# Shaping a minibinder against a bacterial Lrp/AsnC family regulator

The starting design is an 86-residue, four-helix minibinder that lays its third and fourth helices against a helix and neighbouring strands of the target, a bacterial Lrp/AsnC family transcriptional regulator. All structures and binding effects here are computed, and only experiments could confirm them.

Target sequence: MVKIDDTDRQLLSLLRDNARTPLATLAQKVRVSRGTVQNRLRKLEDAGVITGYTVRLRPDSEPQRIRAWMSIAVEGNGAPAVIRALRGEAAVGTLHSTNGRWDIVAEVRAESLEAFDAALGRIRLTPGIAATETSLLLSTYKA

Starting binder: QSFREVYREMRAELRELARRNPDSRRLRRAVRRMTRAERDGSEEAYLNEQLAAVVLFYELRGRDPRYVGPDLKRRAIRAFDAFIRQ

Co-folded model of the target and the binder:
């Protein structure tokens, strides 16, 4: 397991705010050399602490993406198999075990209602799922 | 077939299902919301309630395939997707 120190945490925080922050600016803010910043970022990427980079888009610039939280109840002790299957589902953006009356919650997303409907169908056919409830994310007031 | 015509068909189907299932809060709520959205005239409200109705149809059909015919669901999906592509 890679150890993350205070410098690493500061770099990650700055990049979470703006991943395009210039190298020189990162170095200045965390008070290390630019070479040190490069080495630390490479370490974090190689160790899988940084798993990737992405963009956040203004809602009207992104296709109307259908998003939902799906709550899933699993029969018996079948949760590991269901989780394994759902990890392989491209429409599943996040996947979590939880407590209470549901066993698993997942974020499902698609760029069309046709793709969304197909994804829901595939998920419900997963062996071990006893019940699902889908709550659509219609409007977002805080991200 | 137009988005509004499909919307009204979906609401009529949900209203009939609610009549047959008087204890279902989800069905009564869905019909009420769809009616309000049509009366309000907001296109955002139409999209939100049509999407919610398609998901509700899917969940009901998954429990009992007699609830919603695949033709109405398919037309609702097509109308929704055509509308958001404009």
């Amino acid at each position: 397991m890679v150890k993350i120190d205070d410098t690493d945490r500061q770099l990650l925080s700055l990049l979470r705010d703006n991943a395009r922050t210039p190298l020189a600016t990162l170095a200045q803010k965390v008070r290390v050399s630019r070479g040190t910043v490069q080495n630390r970022l490479r370490k974090l990427e190689d160790a899988g602490v940084i798993t990737g980079y992405t963009v956040r888009l203004r809602p009207d610039s992104e296709p109307q993406r259908i998003r939902a939280w799906m709550s899933i109840a699993v029969e018996g002790n079948g949760a590991p198999a269901v989780i394994r299957a759902l990890r392989g589902e491209a429409a599943v953006g996040t996947l979590h075990s939880t407590n209470g009356r549901w066993d698993i919650v997942a974020e499902v997303r698609a760029e069309s209602l046709e793709a969304f409907d197909a994804a829901l169908g595939r998920i419900r056919l997963t062996p071990g799922i006893a019940a699902t409830e889908t709550s659509l994310l219609l409007s977002t007031y805080k991200a | 077939q137009s988005f509004r015509e499909v919307y009204r068909e979906m609401r009529a189907e949900l209203r009939e299902l609610a009549r047959r299932n008087p204890d279902s809060r989800r069905l009564r709520r869905a019909v009420r919301r769809m009616t309000r959205a049509e009366r309000d005239g907001s296109e955002e409200a139409y999209l939100n309630e049509q999407l919610a109705a398609v998901v509700l149809f899917y969940e009901l059909r998954g429990r009992d395939p007699r609830y919603v015919g695949p033709d109405l669901k398919r037309r609702a999906i097509r109308a929704f997707d055509a509308f958001i592509r404009q």

On binder helix 3, Asn48, Leu51, Val54 and Val55 cover a largely hydrophobic patch formed by target Ile66, Leu113, Thr134, Leu136 and Leu138. Binder Tyr58 lies along the target helix, while Glu59 forms a salt bridge with target Arg124 and hydrogen-bonds to target Thr134. From helix 4, Ile77, Phe80 and Asp81 gather around target Leu113, and Lys73 pairs with target Asp117.

## Candidate 1: Glu44→His

Glu44→His is predicted to weaken binding. The glutamate, on helix 3, only grazes target Ser139, so its contacts do not explain why the variant has no reliable placement. The starting design stays.

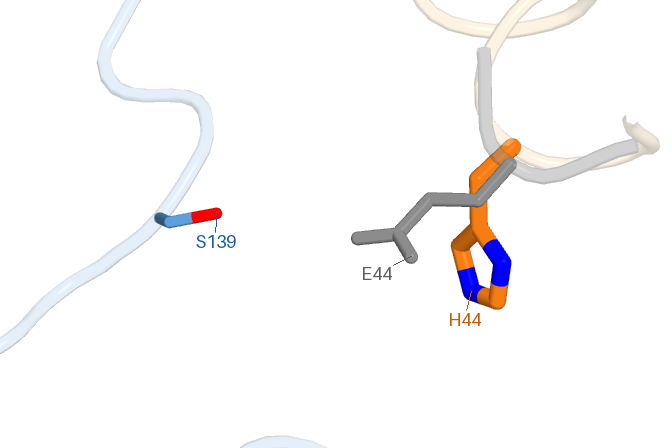
Glu44→His near target Ser139, with the old side chain gray, the new one orange and the target blue. Here and below, any dashes link polar atoms that lie close in one sampled model; only those that persist from model to model count as bonds in the text.

## Candidate 2: Ala52→Met/Tyr58→Glu/Glu59→Lys

Computed binding goes down with Ala52→Met/Tyr58→Glu/Glu59→Lys, and the set is dropped. The bound geometry is uncertain, but repulsion is plausible: position 58 brings an acid toward target Asp117, and position 59 turns positive beside target Arg124.

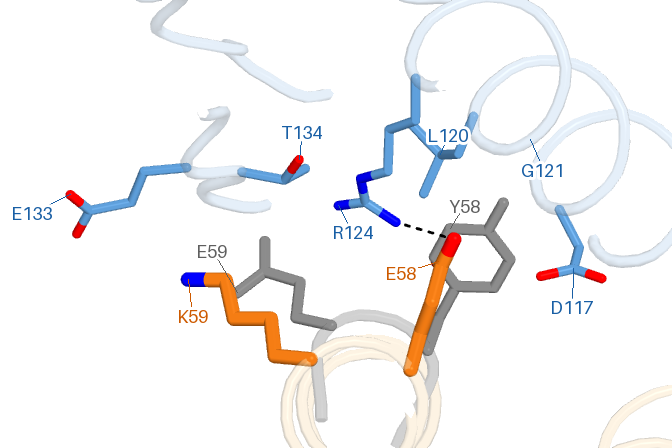
Tyr58→Glu/Glu59→Lys among target Asp117, Leu120, Arg124 and Thr134.

## Candidate 3: Leu27→Ile/Gly62→Trp/Phe80→Tyr

Leu27→Ile/Gly62→Trp/Phe80→Tyr comes out ahead in the prediction and becomes the best design so far. Where glycine made no lasting contact, Trp62 on helix 3 rests against target Arg124, Ala131 and Thr132. Tyr80 keeps the contact with target Leu113, and position 27 stays off the interface. The added tryptophan surface is the likeliest explanation, though it is not tested alone.

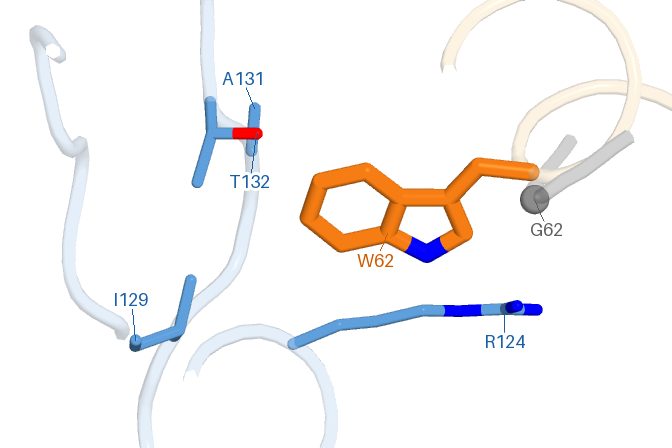
Gly62→Trp with target Arg124, Ile129, Ala131 and Thr132.

## Candidate 4: Ala52→Val/Val55→Tyr/Asp81→Glu

Ala52→Val/Val55→Tyr/Asp81→Glu is predicted to be very harmful, and no convincing complex emerges. Tyrosine may be too large for the spot Val55 fills against target Thr134 and Leu136. Asp81 hydrogen-bonds to the backbone of target Leu113 and Glu114 at the start of their helix, a cap that the longer glutamate might not reproduce.

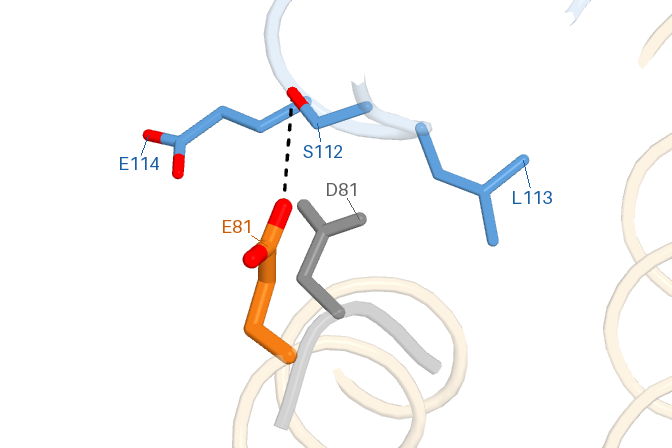
Asp81→Glu beside target Ser112, Leu113 and Glu114.

## Candidate 5: Arg25→Glu/Leu51→Ala/Pro70→Ser

With Arg25→Glu/Leu51→Ala/Pro70→Ser, computed binding goes up, and all three mutations carry forward. Shortening residue 51 keeps its contact with target Leu113 but gives up target Ile66, which binder Tyr80 now reaches. Alanine may be making room for the ring. Positions 25 and 70 have no steady target contacts, but could contribute indirectly.

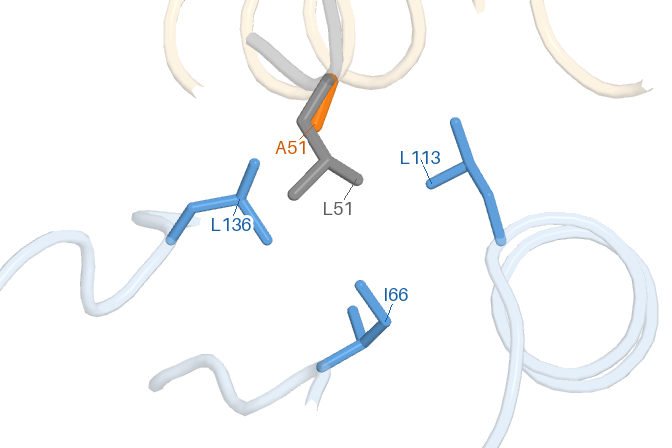
Leu51→Ala with target Ile66, Leu113 and Leu136.

## Candidate 6: Arg26→Gln/Glu49→Asp/Val54→Glu/Ile77→Leu

Arg26→Gln/Glu49→Asp/Val54→Glu/Ile77→Leu falls far behind in the prediction. In the best design so far, Arg26 on helix 2 forms a salt bridge with target Glu133, while Val54 and Ile77 press on target Leu113. The variant cannot be placed reliably, but losing that bridge and putting a charge against leucine are both plausible costs.

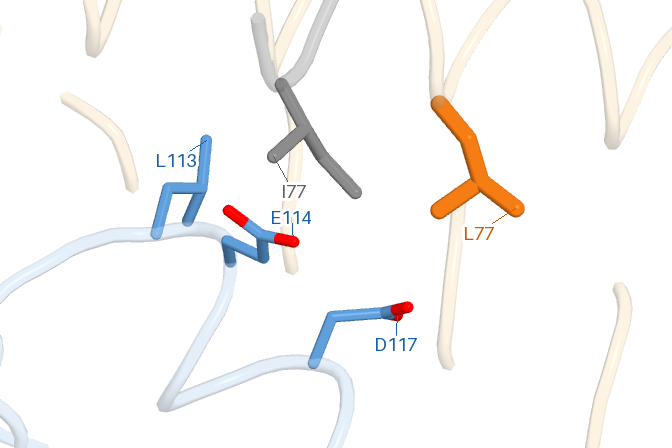
Ile77→Leu, laid onto the earlier design's pose, near target Leu113, Glu114 and Asp117.

## Candidate 7: Glu44→Pro/Glu59→Trp/Tyr80→Phe

Glu44→Pro/Glu59→Trp/Tyr80→Phe is predicted to weaken binding greatly, leaving the docking uncertain. Proline may disturb helix 3, and tryptophan cannot accept the hydrogen bond that Glu59 takes from the backbone of target Thr134. Phe80 is present in the starting design, making it a less obvious suspect.

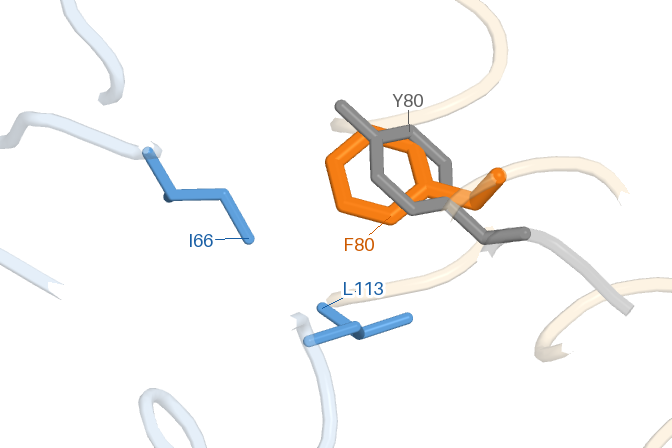
Tyr80→Phe beside target Ile66 and Leu113.

## Candidate 8: Ala52→Leu/Glu59→Asn/Lys73→Arg/Ile77→Lys

Computed binding drops sharply for Ala52→Leu/Glu59→Asn/Lys73→Arg/Ile77→Lys, with no dependable structure to inspect. Asparagine may be too short to reach target Thr134, and Lys77 puts a charge where isoleucine covered target Leu113. Arg73 at least preserves the positive charge facing target Asp117.

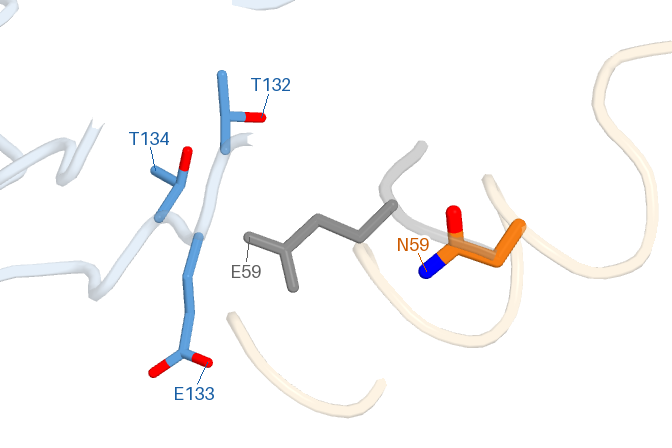
Glu59→Asn, overlaid on the earlier design's pose, with target Thr132, Glu133 and Thr134.

## Candidate 9: Arg26→Glu/Val54→Arg/Ile77→Val

The prediction puts Arg26→Glu/Val54→Arg/Ile77→Val far behind and settles on no clear arrangement. Glu26 would face target Glu133 with a like charge. Around target Leu113, a bulky, charged Arg54 and a smaller Val77 could both spoil the hydrophobic fit.

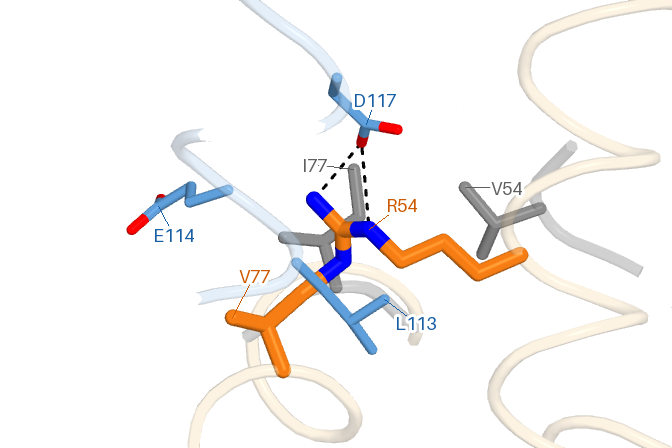
Val54→Arg/Ile77→Val around target Leu113, Glu114 and Asp117.

## Candidate 10: Arg26→Asn/Glu59→Arg/Tyr80→Ile

A large loss of binding is predicted for Arg26→Asn/Glu59→Arg/Tyr80→Ile. Both side chains that hydrogen-bond to the backbone of target Thr134 are replaced, along with the ring covering target Ile66 and Leu113. Any of these could matter, and the new contacts are unresolved.

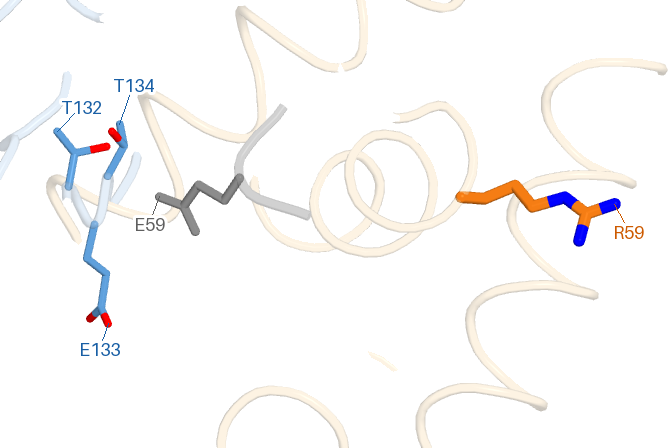
Glu59→Arg, placed on the earlier design's pose, beside target Thr132, Glu133 and Thr134.

## Candidate 11: Val55→Arg

Val55→Arg alone is predicted to be very harmful. Valine sits in the middle of the helix 3 binding face, against target Thr134 and Leu136. With arginine the binder finds no trustworthy fit, suggesting that this spot cannot accommodate its length, its charge or both.

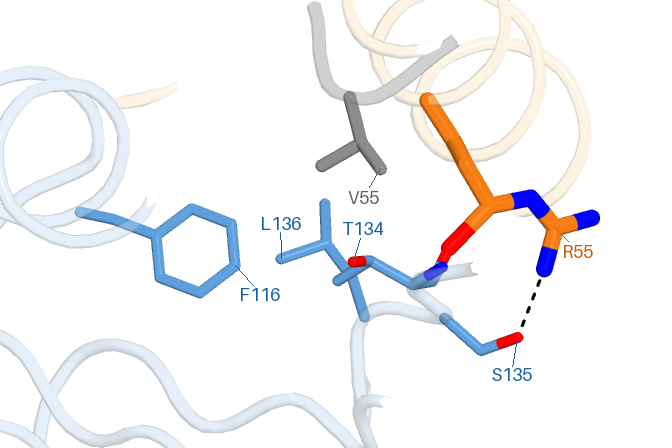
Val55→Arg with target Phe116, Thr134, Ser135 and Leu136.

## Candidate 12: Arg26→Asn/Glu44→Leu/Glu59→Ile

Arg26→Asn/Glu44→Leu/Glu59→Ile sends computed binding steeply down, so candidate 5 remains the best design so far. The complex is poorly defined. Asn26 cannot form a salt bridge with target Glu133, nor can the Ile59 side chain hydrogen-bond to target Thr134, which may loosen the hold on that strand.

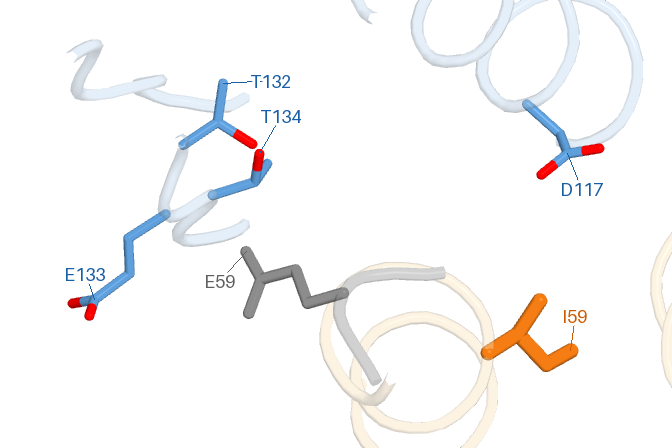
Glu59→Ile, laid onto the earlier design's pose, with target Asp117, Thr132, Glu133 and Thr134.

## Candidate 13: Tyr58→Arg

Tyr58→Arg is predicted to strengthen binding and is kept. The tyrosine lay against target Leu120 and Arg124 and hydrogen-bonded to the backbone of that leucine. Arginine still touches target Leu120, but makes a salt bridge and a backbone hydrogen bond with target Asp117. This charge pairing probably explains the gain, which comes even though binder Trp62 loses contact with target Ala131.

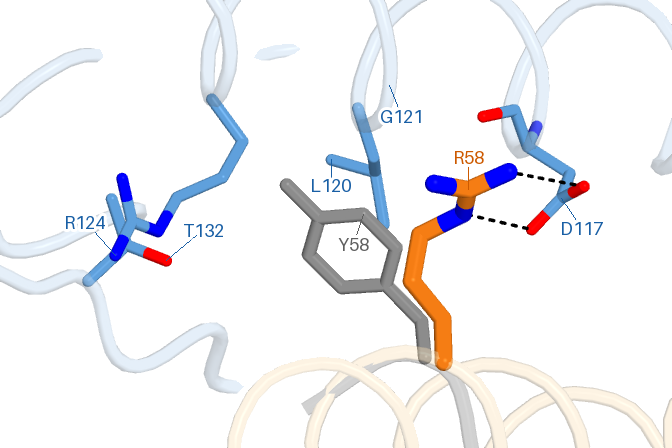
Tyr58→Arg among target Asp117, Leu120, Gly121 and Arg124.

## Candidate 14: Ala51→Ile/Ala52→Leu/Glu59→Lys/Asp81→Thr

Ala51→Ile/Ala52→Leu/Glu59→Lys/Asp81→Thr comes out far behind in the prediction, without a credible docked structure. Enlarging both alanines may crowd target Leu113 and Leu136. The other two mutations remove carboxylates that grip the target backbone, at Thr134 and at Leu113 and Glu114.

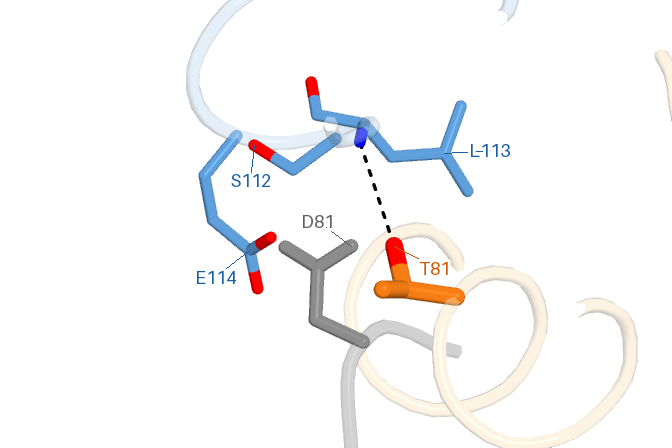
Asp81→Thr near target Ser112, Leu113 and Glu114.

## Candidate 15: Asn48→Glu/Arg58→Gln/Glu59→Lys/Tyr80→Phe

Computed binding goes down heavily with Asn48→Glu/Arg58→Gln/Glu59→Lys/Tyr80→Phe, and here the new contacts can be read. Glu48 loses the backbone hydrogen bond to target Leu138, and Gln58 loses the salt bridge to target Asp117. Lys59 lets go of target Thr134 and only brushes target Arg124 and Thr132. Phe80 no longer reaches target Ile66, and binder Arg26 also loses strand contacts. The cost is probably shared among these changes.

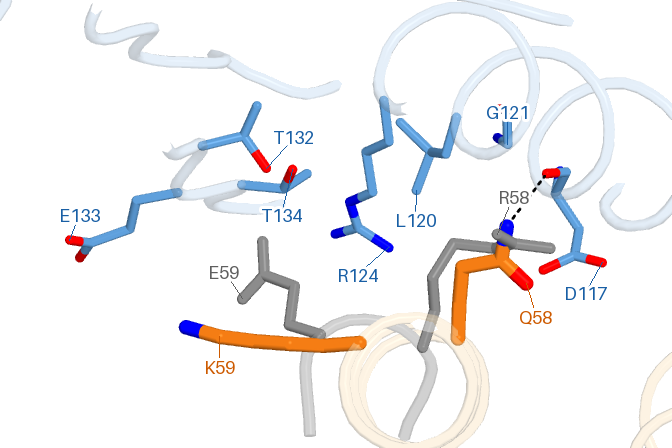
Arg58→Gln/Glu59→Lys with target Asp117, Leu120, Arg124, Thr132 and Thr134.

## Candidate 16: Arg11→Leu/Glu16→Arg/Gln50→Met/Asp64→Gly

Arg11→Leu/Glu16→Arg/Gln50→Met/Asp64→Gly is predicted to be helpful and is adopted. These positions, in helix 1, helix 3 and the following loop, make no steady target contact before or after. Elsewhere, binder Val55 regains target Leu136, and Arg58 and Glu59 settle against target Arg124, while Arg26 loses its hydrogen bond to target Thr134. A small shift in the binder's fold is possible, but the contacts do not identify a cause.

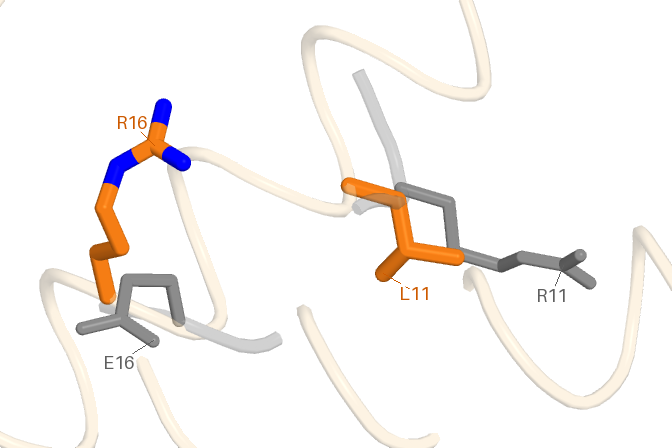
Arg11→Leu/Glu16→Arg, with no target residue close enough to be drawn.

## The final design

Candidate 16 is the overall best, with a confidently modelled interface and far better predicted binding than the start. It combines the mutations of candidates 3, 5, 13 and 16.

Final binder: QSFREVYREMLAELRRLARRNPDSERIRRAVRRMTRAERDGSEEAYLNEMAAAVVLFRELRWRGPRYVGSDLKRRAIRAYDAFIRQ

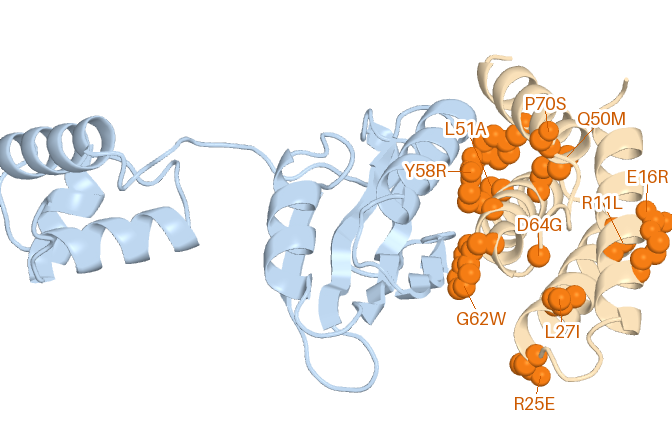
The whole final complex, with the target pale blue, the binder pale orange and side chains that differ from the start as orange spheres.

## What this target wants from a binder

The predictions favor a hydrophobic centre, with binder Ala51, Val54, Ile77 and an aromatic residue at 80 around target Leu113. A compact Val55 sits against target Phe116, Thr134 and Leu136, and there is room for Trp62 beside target Arg124.

Around that centre, they favor positive side chains at 58 and 73 facing target Asp117, with Arg58 the only gain shown by a single mutation. Glu59 and Asp81 supply hydrogen bonds to the target backbone. Every candidate replacing either fares worse, as does every one replacing Arg26 near target Glu133, though always alongside other mutations.

The predictions argue most directly against arginine at 55, and also against histidine at 44, for unclear reasons. More tentatively, they advise against bulk at 51, 52 and 55, charges at 54 and 77, and an acid facing target Asp117.